The target is an anti-sigma factor antagonist from Desulfatibacillum.

Target sequence: MRIHSKQEQDVMILTPMEKNIDASIQDEFKAALVEAIDEGHKKIVLDLSHVKFLDSSGLGVMVSMVKKLSGSGALAFCGIQEQVGQVFSLTRLDRVFNIYPNKNVALDALVSKGPATEGAV

Starting minibinder: GPSSYTEEEILDAQEEILELLNKYKIFPFTNGKWIQVRDKNGKPLEISKEVLEKINKLLEEAKDLPLEEMLEKYKEIIKIIKEAQQ

The predicted pose of the binder on its target:
Amino acid sequence: MRIHSKQEQDVMILTPMEKNIDASIQDEFKAALVEAIDEGHKKIVLDLSHVKFLDSSGLGVMVSMVKKLSGSGALAFCGIQEQVGQVFSLTRLDRVFNIYPNKNVALDALVSKGPATEGAV
Amino acid sequence: GPSSYTEEEILDAQEEILELLNKYKIFPFTNGKWIQVRDKNGKPLEISKEVLEKINKLLEEAKDLPLEEMLEKYKEIIKIIKEAQQ
């Protein structure tokens, strides 16, 4: 499974390059997210902008990772295409997940805002 | 508020629903409903169309509920799926 990763300040942005997140790649998807958490990343943006299809197995991985970060960090989602959004709505995950229109908005929501870091231009 | 549940409890129930749906080959369909897919031998899982329609209806009812009432709907769905296996 190919996942692009980029760190911006204290936020890790993970971008799956797969069109389908389903049972065929469930274990690899979970392993990639767990690896980011095990490396110490507590604030993660999952950019789904390339994902066209998501089933109940892929949703299960996402719920598991939100739970794993609960209380210690945050998992945010962005780039939701229409069909994936319908799947989130079916389970009301759109009311529970932190969903943003794009990675820049998600990043702004998660980045720690210390006065010293902004003043050090 | 006077909520007696946590977001973790909601997520636990959602995760269990998703595991059961996956186990019984119930997947999202483009018309905004869950469907049961037959296996390679044409055999449906042991969840009837009537039970699946009840699950879909309960999920629709949960759409506009406060989180604590949504949890109770999820517990009802889990119970229905498990009872349909008997």
């Amino acid at each position: 499974m190919r996942i692009h990763s980029k760190q911006e300040q204290d936020v890790m942005i993970l971008t799956p390059m797969e069109k389908n997140i389903d049972a065929s790649i469930q274990d690899e998807f979970k392993a990639a997210l767990v690896e980011a958490i095990d490396e110490g990343h507590k604030k993660i943006v999952l950019d789904l902008s390339h994902v066209k299809f998501l089933d109940s197995s892929g949703l299960g991985v996402m719920v598991s990772m939100v739970k794993k970060l609960s209380g210690s960090g945050a998992l945010a989602f962005c780039g939701i295409q229409e069909q994936v959004g319908q799947v989130f709505s079916l389970t009301r995950l759109d009311r529970v997940f932190n969903i943003y229109p794009n990675k820049n908005v998600a990043l702004d929501a998660l980045v720690s805002k210390g006065p010293a870091t902004e003043g050090a231009v | 508020g006077p909520s007696s549940y946590t977001e973790e409890e909601i997520l636990d129930a959602q995760e269990e629903i998703l595991e059961l749906l996956n186990k019984y080959k119930i997947f999202p369909f483009t018309n905004g409903k869950w469907i049961q897919v037959r296996d390679k031998n044409g055999k449906p899982l042991e969840i009837s169309k009537e039970v699946l329609e009840k699950i879909n209806k309960l999920l629709e009812e949960a759409k506009d509920l406060p989180l604590e009432e949504m949890l109770e709907k999820y517990k009802e769905i889990i119970k229905i799926i498990k009872e349909a296996q008997q």

All structures and outcomes here come from comparing computed predictions, not from measurements.

## Mutant 1

In the starting binder, our first template, Leu59 grazes target Leu90, while the Ala62 and Leu65 backbones hydrogen-bond to target Arg92 and Arg95, respectively. Do asparagine in place of Leu59, lysine in place of Ala62 and phenylalanine in place of Leu65 make association less stable?

Yes, predicted stability falls. No reliable pose emerges to explain why.

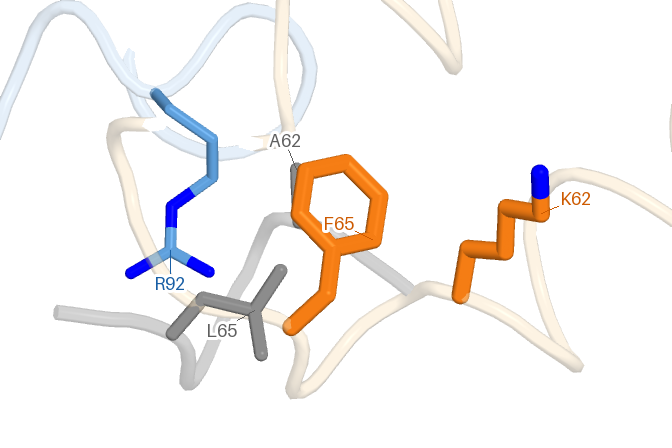
Phenylalanine at 65 and lysine at 62 near target Arg92, with old side chains gray, new ones orange and target residues blue. The close-ups each come from a single predicted structure, whose polar contacts are dashed; the text follows the consensus of the predictions, so the two can differ.

## Mutant 2

Binder Glu15 salt-bridges target Lys67, Thr30 brushes target Gln83 and Gln86, and Lys63 contacts target Arg92. Is binding worse or better with arginine in place of Glu15, serine in place of Thr30 and tyrosine in place of Lys63?

Much worse, the prediction says. The pose is uncertain, but arginine may repel target Lys67.

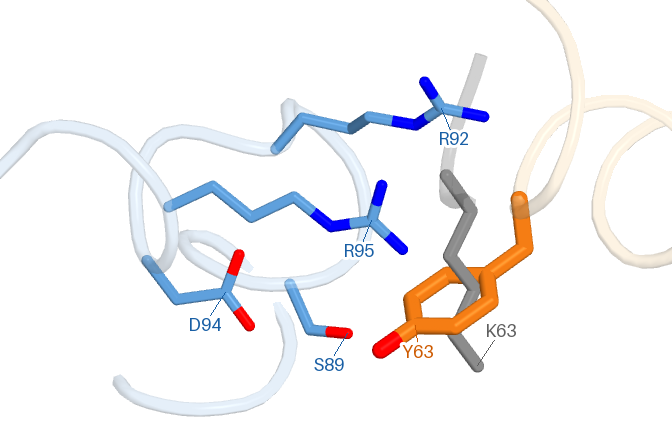
Tyrosine at 63, with target Ser89, Arg92, Asp94 and Arg95.

## Mutant 3

Binder Pro28 rests against target Asp55 and Val87, and Lys33 skims target Leu90. What happens to engagement with tyrosine in place of Pro28 and valine in place of Lys33?

Far weaker engagement is expected. Without a dependable pose, crowding by the tyrosine ring is only a guess.

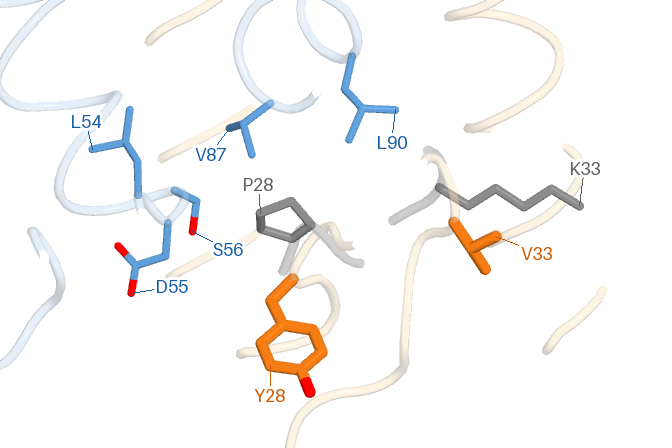
Tyrosine at 28 and valine at 33, overlaid on the template's pose, with target Asp55, Val87 and Leu90.

## Mutant 4

Binder Leu21 grazes target Ser56, Pro28 meets target Asp55 and Val87, and Tyr74 hydrogen-bonds to target Thr91's backbone. Is binding increased, decreased or unchanged by isoleucine in place of Leu21, alanine in place of Pro28 and tryptophan in place of Tyr74?

Predicted binding is decreased. The new contacts are unresolved, though losing the tyrosine hydroxyl could contribute.

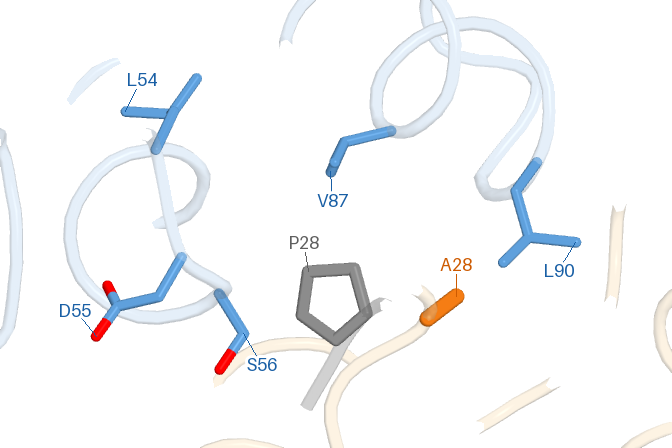
Alanine at 28, with target Asp55, Ser56 and Val87.

## Mutant 5

Binder Leu18 nestles against target Ser56, Leu59 and Gly60, Thr30 brushes target Gln83, and Ala62's backbone bonds to target Arg92. Do methionine in place of Leu18, isoleucine in place of Thr30 and aspartate in place of Ala62 destabilize association?

Yes, modelled association is less stable, with a pose too uncertain to reveal the cause.

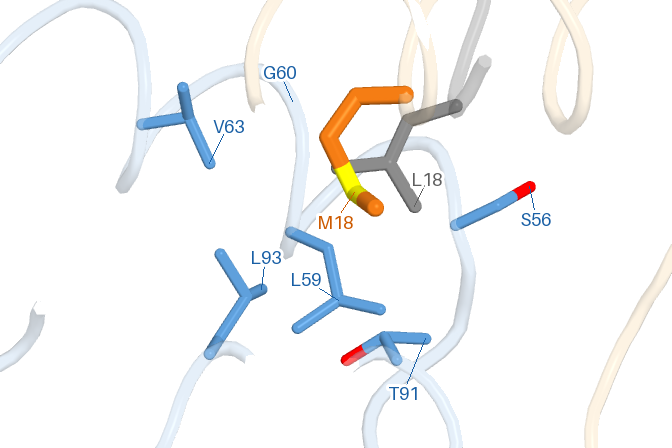
Methionine at 18, with target Ser56, Leu59, Gly60 and Val63.

## Mutant 6

Binder Asp12 salt-bridges target Lys67, Pro28 touches target Asp55 and Val87, and Asp64 skims target Arg92. Does binding worsen or improve with histidine in place of Asp12 and methionine in place of both Pro28 and Asp64?

It is predicted to worsen. No trustworthy pose results, but giving up the salt bridge is a plausible cost.

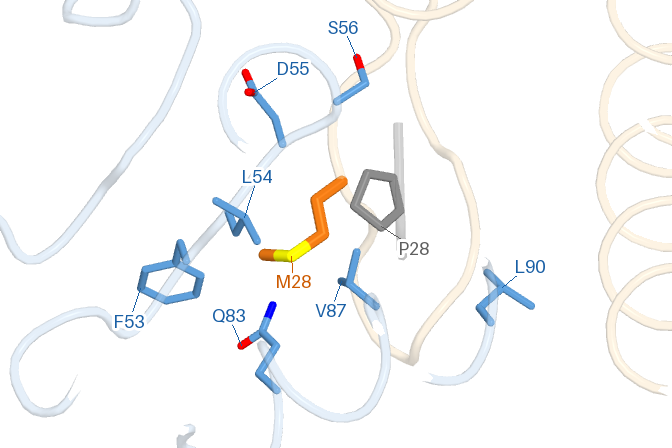
Methionine at 28, with target Phe53, Asp55, Ser56 and Val87.

## Mutant 7

Binder Glu7, in the first helix, has no lasting target contact; Pro28, in the first strand, meets target Asp55 and Val87. How does engagement respond to isoleucine in place of Glu7 and leucine in place of Pro28?

Predicted engagement is far stronger, and this becomes the template. The binder shifts: Ile7 and Ile10 reach target Val96, Phe27 trades target Asp55 for Ala23, and Leu28's backbone hydrogen-bonds to target Ser56. Both the nonpolar packing and leucine's backbone NH, which proline lacks, may help.

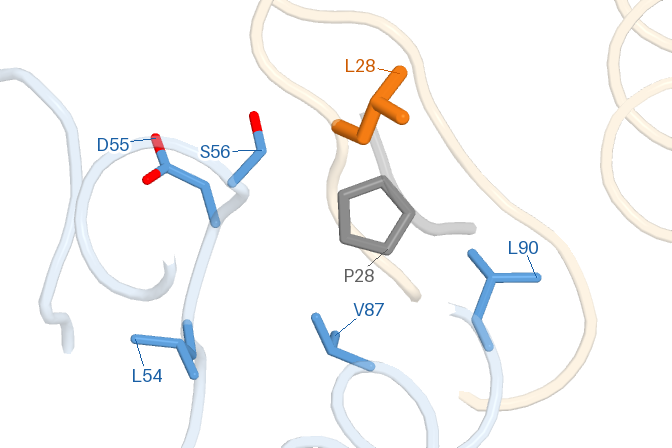
Leucine at 28, with target Asp55, Ser56 and Val87.

## Mutant 8

Binder Leu28 bonds to target Ser56, while Thr30 now lies against target Gln83 and Val87 and hydrogen-bonds to Gln86. Does proline in place of both Leu28 and Thr30 increase binding, decrease it or leave it unchanged?

Computed binding is greatly decreased, with no reliable pose. Two prolines may restrict the strand and its hydrogen bonding.

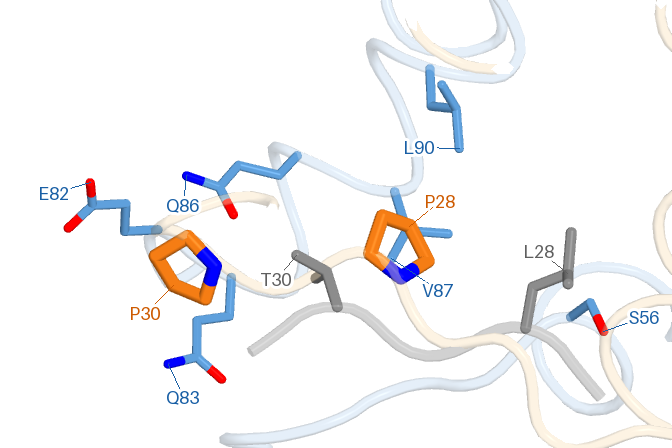
Prolines at 28 and 30, overlaid on the template's pose, with target Ser56, Gln83, Gln86 and Val87.

## Mutant 9

Binder Thr30 contacts target Gln83, Gln86 and Val87; loop residues Ser4 and Ile47 have no steady target partners. Do proline in place of both Ser4 and Thr30, and leucine in place of Ile47, make association less stable?

No, predicted stability rises, and all three mutations enter the template. Pro30 sits against target Val87 and Leu90, its backbone bonding to Gln83, and binder Ala62 regains its bond to target Arg92. Proline seems to suit this nonpolar patch, which points to position 28 as mutant 8's problem.

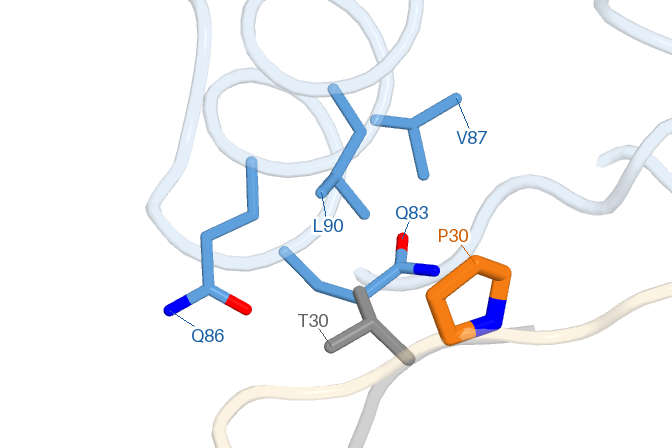
Proline at 30, with target Gln83, Gln86, Val87 and Leu90.

## Mutant 10

Binder Leu18 touches target Ser56, Leu59, Gly60 and Val63, Phe29 meets target Phe53 and Asp55, and Arg38 salt-bridges target Asp22. Is binding worse or better with phenylalanine in place of both Leu18 and Arg38, and tyrosine in place of Phe29?

Much worse, by prediction. Phe18 adds target Leu93, Phe38 meets target Phe53, and Tyr29 bonds to target Gln83 as binder Pro30 releases it. The lost salt bridge or crowding at 18 may outweigh these gains.

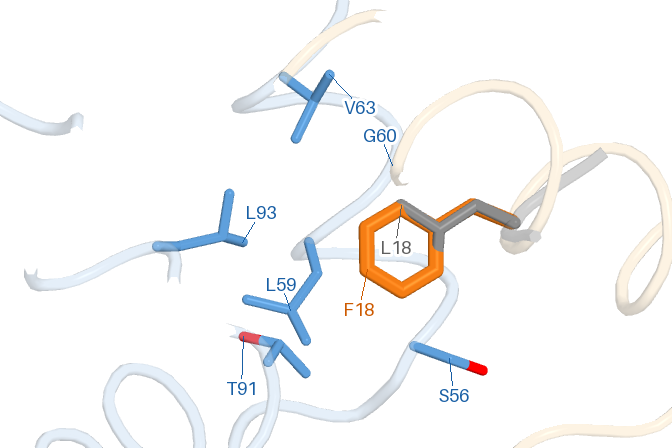
Phenylalanine at 18, with target Leu59, Gly60, Val63 and Leu93.

## Mutant 11

Binder Ile10 touches target Val96, Leu11 meets target Val66, Lys67 and Val96, and Glu15 pairs with target Lys67. What follows for engagement from leucine in place of Ile10, methionine in place of Leu11 and arginine in place of Glu15?

Modelled engagement is far weaker. Leu10 and Met11 still reach target Val96, but Arg15 puts positive charge beside target Lys67. Repulsion is a likely cause, consistent with mutant 2.

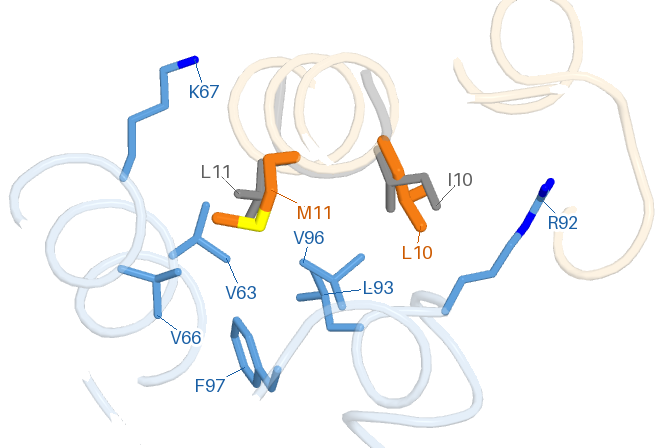
Leucine at 10 and methionine at 11, with target Val63, Val66, Arg92 and Val96.

## Mutant 12

Binder Tyr5 grazes target Arg92, and Phe27 lies against target Ala23 and Ser57. How would you classify binding with phenylalanine in place of Tyr5 and glutamate in place of Phe27?

Sharply decreased, in the prediction. Phe5 makes no steady contact, Glu27 approaches target Asp55, and the shifted binder loses Leu28's bonds to target Ser56. Lost ring packing and like charges may dislodge the strand.

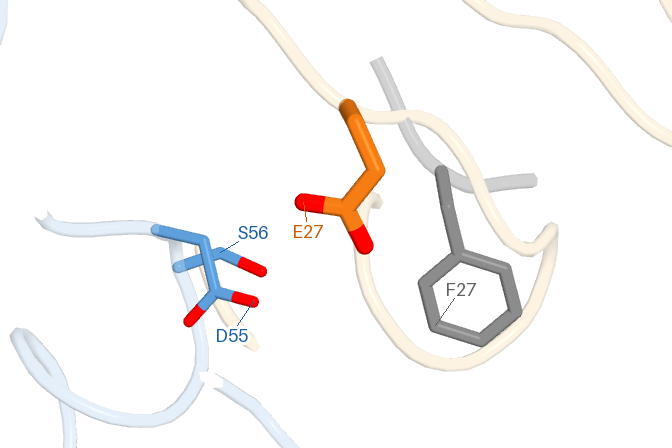
Glutamate at 27 near target Asp55 and Ser56, with the old binder overlaid on the new pose.

## Mutant 13

Binder Gln14 hydrogen-bonds to target Thr91's backbone, while Glu15 and Arg38 salt-bridge target Lys67 and Asp22, respectively. Do arginine in place of Gln14, glycine in place of Glu15 and tyrosine in place of Arg38 destabilize association?

Yes, computed stability drops steeply. Arg14 keeps glutamine's contacts and Tyr38 bonds to target Asp55, but Gly15 only skims target Val63. Losing both salt bridges probably hurts, and glycine may loosen the helix.

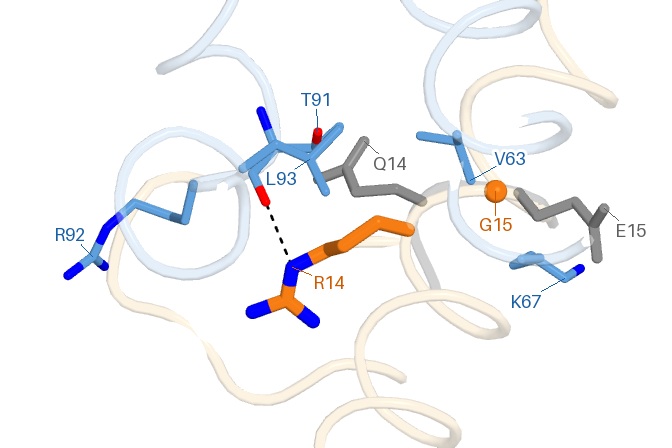
Arginine at 14 and glycine at 15, with target Val63, Lys67, Thr91 and Leu93.

## Mutant 14

Binder Asn31 touches target Gln83, Trp34 now lacks a steady contact, and Leu59 brushes target Leu90. Does binding get worse or better with tyrosine in place of Asn31, valine in place of Trp34 and phenylalanine in place of Leu59?

Better, as modelled, so this becomes the template. Tyr31 settles against target Phe53, while Val34 and Phe59 make no lasting contact, and binder Asn22 gains a hydrogen bond to target Gln26. Aromatic packing may help, though no mutation is tested alone.

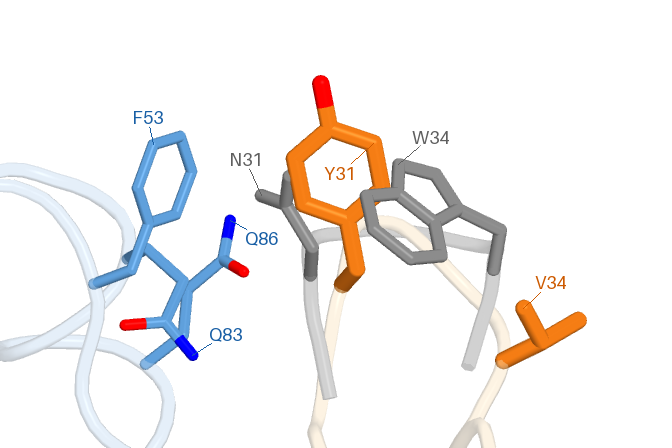
Tyrosine at 31 and valine at 34, with target Phe53, Gln83 and Gln86.

## Mutant 15

Binder Tyr5 skims target Arg92, Leu18 covers the surface around target Gly60, and Phe27 meets target Ala23 and Ser57. What happens to engagement with phenylalanine in place of both Tyr5 and Leu18, and glutamate in place of Phe27?

Much weaker engagement is predicted. In a shifted pose, Phe18 reaches target Thr91 and Leu93, while Glu27 hardly meets target Asp55. As in mutant 12, removing the ring at 27 is a likely cost.

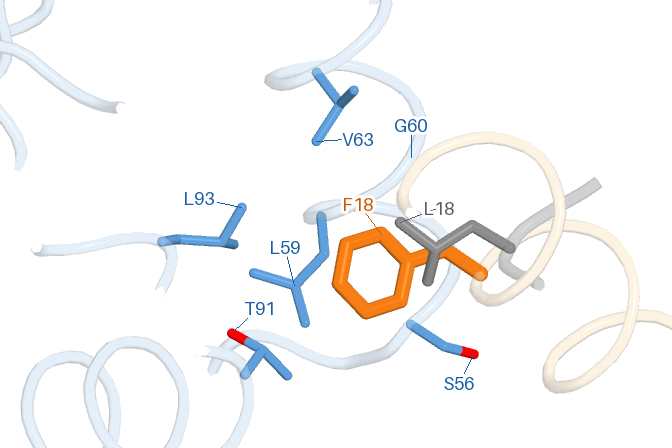
Phenylalanine at 18, with target Gly60, Val63, Thr91 and Leu93.

## Mutant 16

Binder Leu21 grazes target Ser56, to which Leu28's backbone hydrogen-bonds. Is binding increased, decreased or unchanged by phenylalanine in place of Leu21 and proline in place of Leu28?

Expected binding is decreased. Phe21 still only grazes target Ser56. Pro28 keeps the bond to that serine's backbone but loses the other, perhaps for want of an NH, and binder Tyr31 leaves target Phe53.

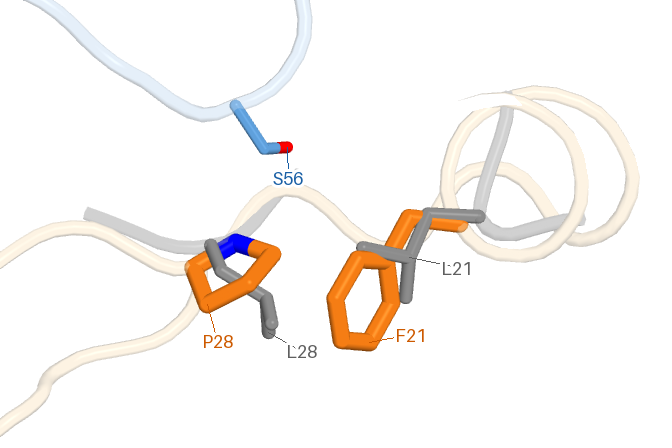
Phenylalanine at 21 and proline at 28, with target Ser56.

## Mutant 17

Binder Ser3 has no steady target partner, while Phe27 rests on target Ala23 and Ser57. Do glycine in place of Ser3 and glutamate in place of Phe27 make association less stable?

Yes, far less stable in the prediction. Neither new residue holds a contact, the pose moves, and binder Asn22 loses target Gln26. Every Glu27 mutant fares poorly, even without a close approach to target Asp55, suggesting that lost packing matters beyond any repulsion.

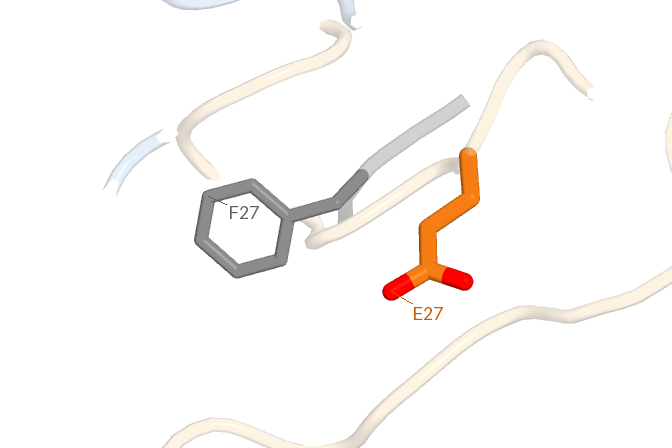
Glutamate at 27, with the old binder overlaid on the new pose and no target residue near enough to draw.

## What the predictions favor

The best design is mutant 14, which also carries the mutations of mutants 7 and 9 and is predicted to bind far better than the start.

Final sequence: GPSPYTIEEILDAQEEILELLNKYKIFLFPYGKVIQVRDKNGKPLELSKEVLEKINKLFEEAKDLPLEEMLEKYKEIIKIIKEAQQ

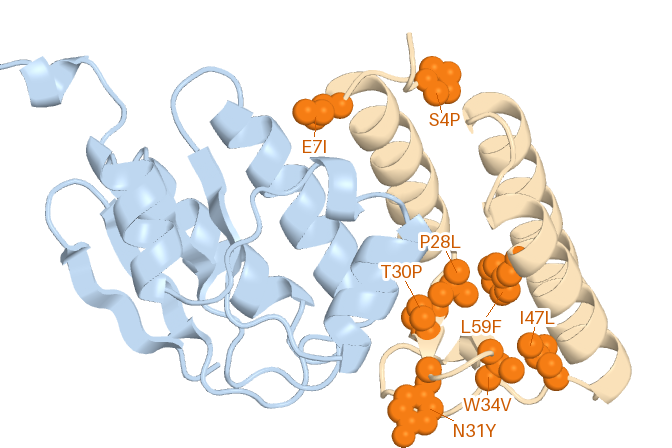
The final complex, with the target pale blue, the binder pale orange and side chains that differ from the start as orange spheres.

Along the binder's first helix, the predictions favor nonpolar side chains at 7, 10 and 11 around target Val96, acids at 12 and 15 beside target Lys67, a hydrogen-bond donor at 14 for target Thr91, and leucine at 18 against target Gly60.

Along the first strand, they favor phenylalanine at 27 against target Ala23 and Ser57, leucine at 28 with its backbone bonded to target Ser56, proline at 30 on target Val87 and Leu90, and aromatic rings at 29 and 31 for target Phe53. Binder positions 63 and 65 hold target Arg92 through their backbones.

Because the mutations come in groups, individual preferences remain inferences. The predictions argue against arginine or glycine at 15, phenylalanine at 18, glutamate at 27, proline at 28 and aromatic replacements for binder Arg38.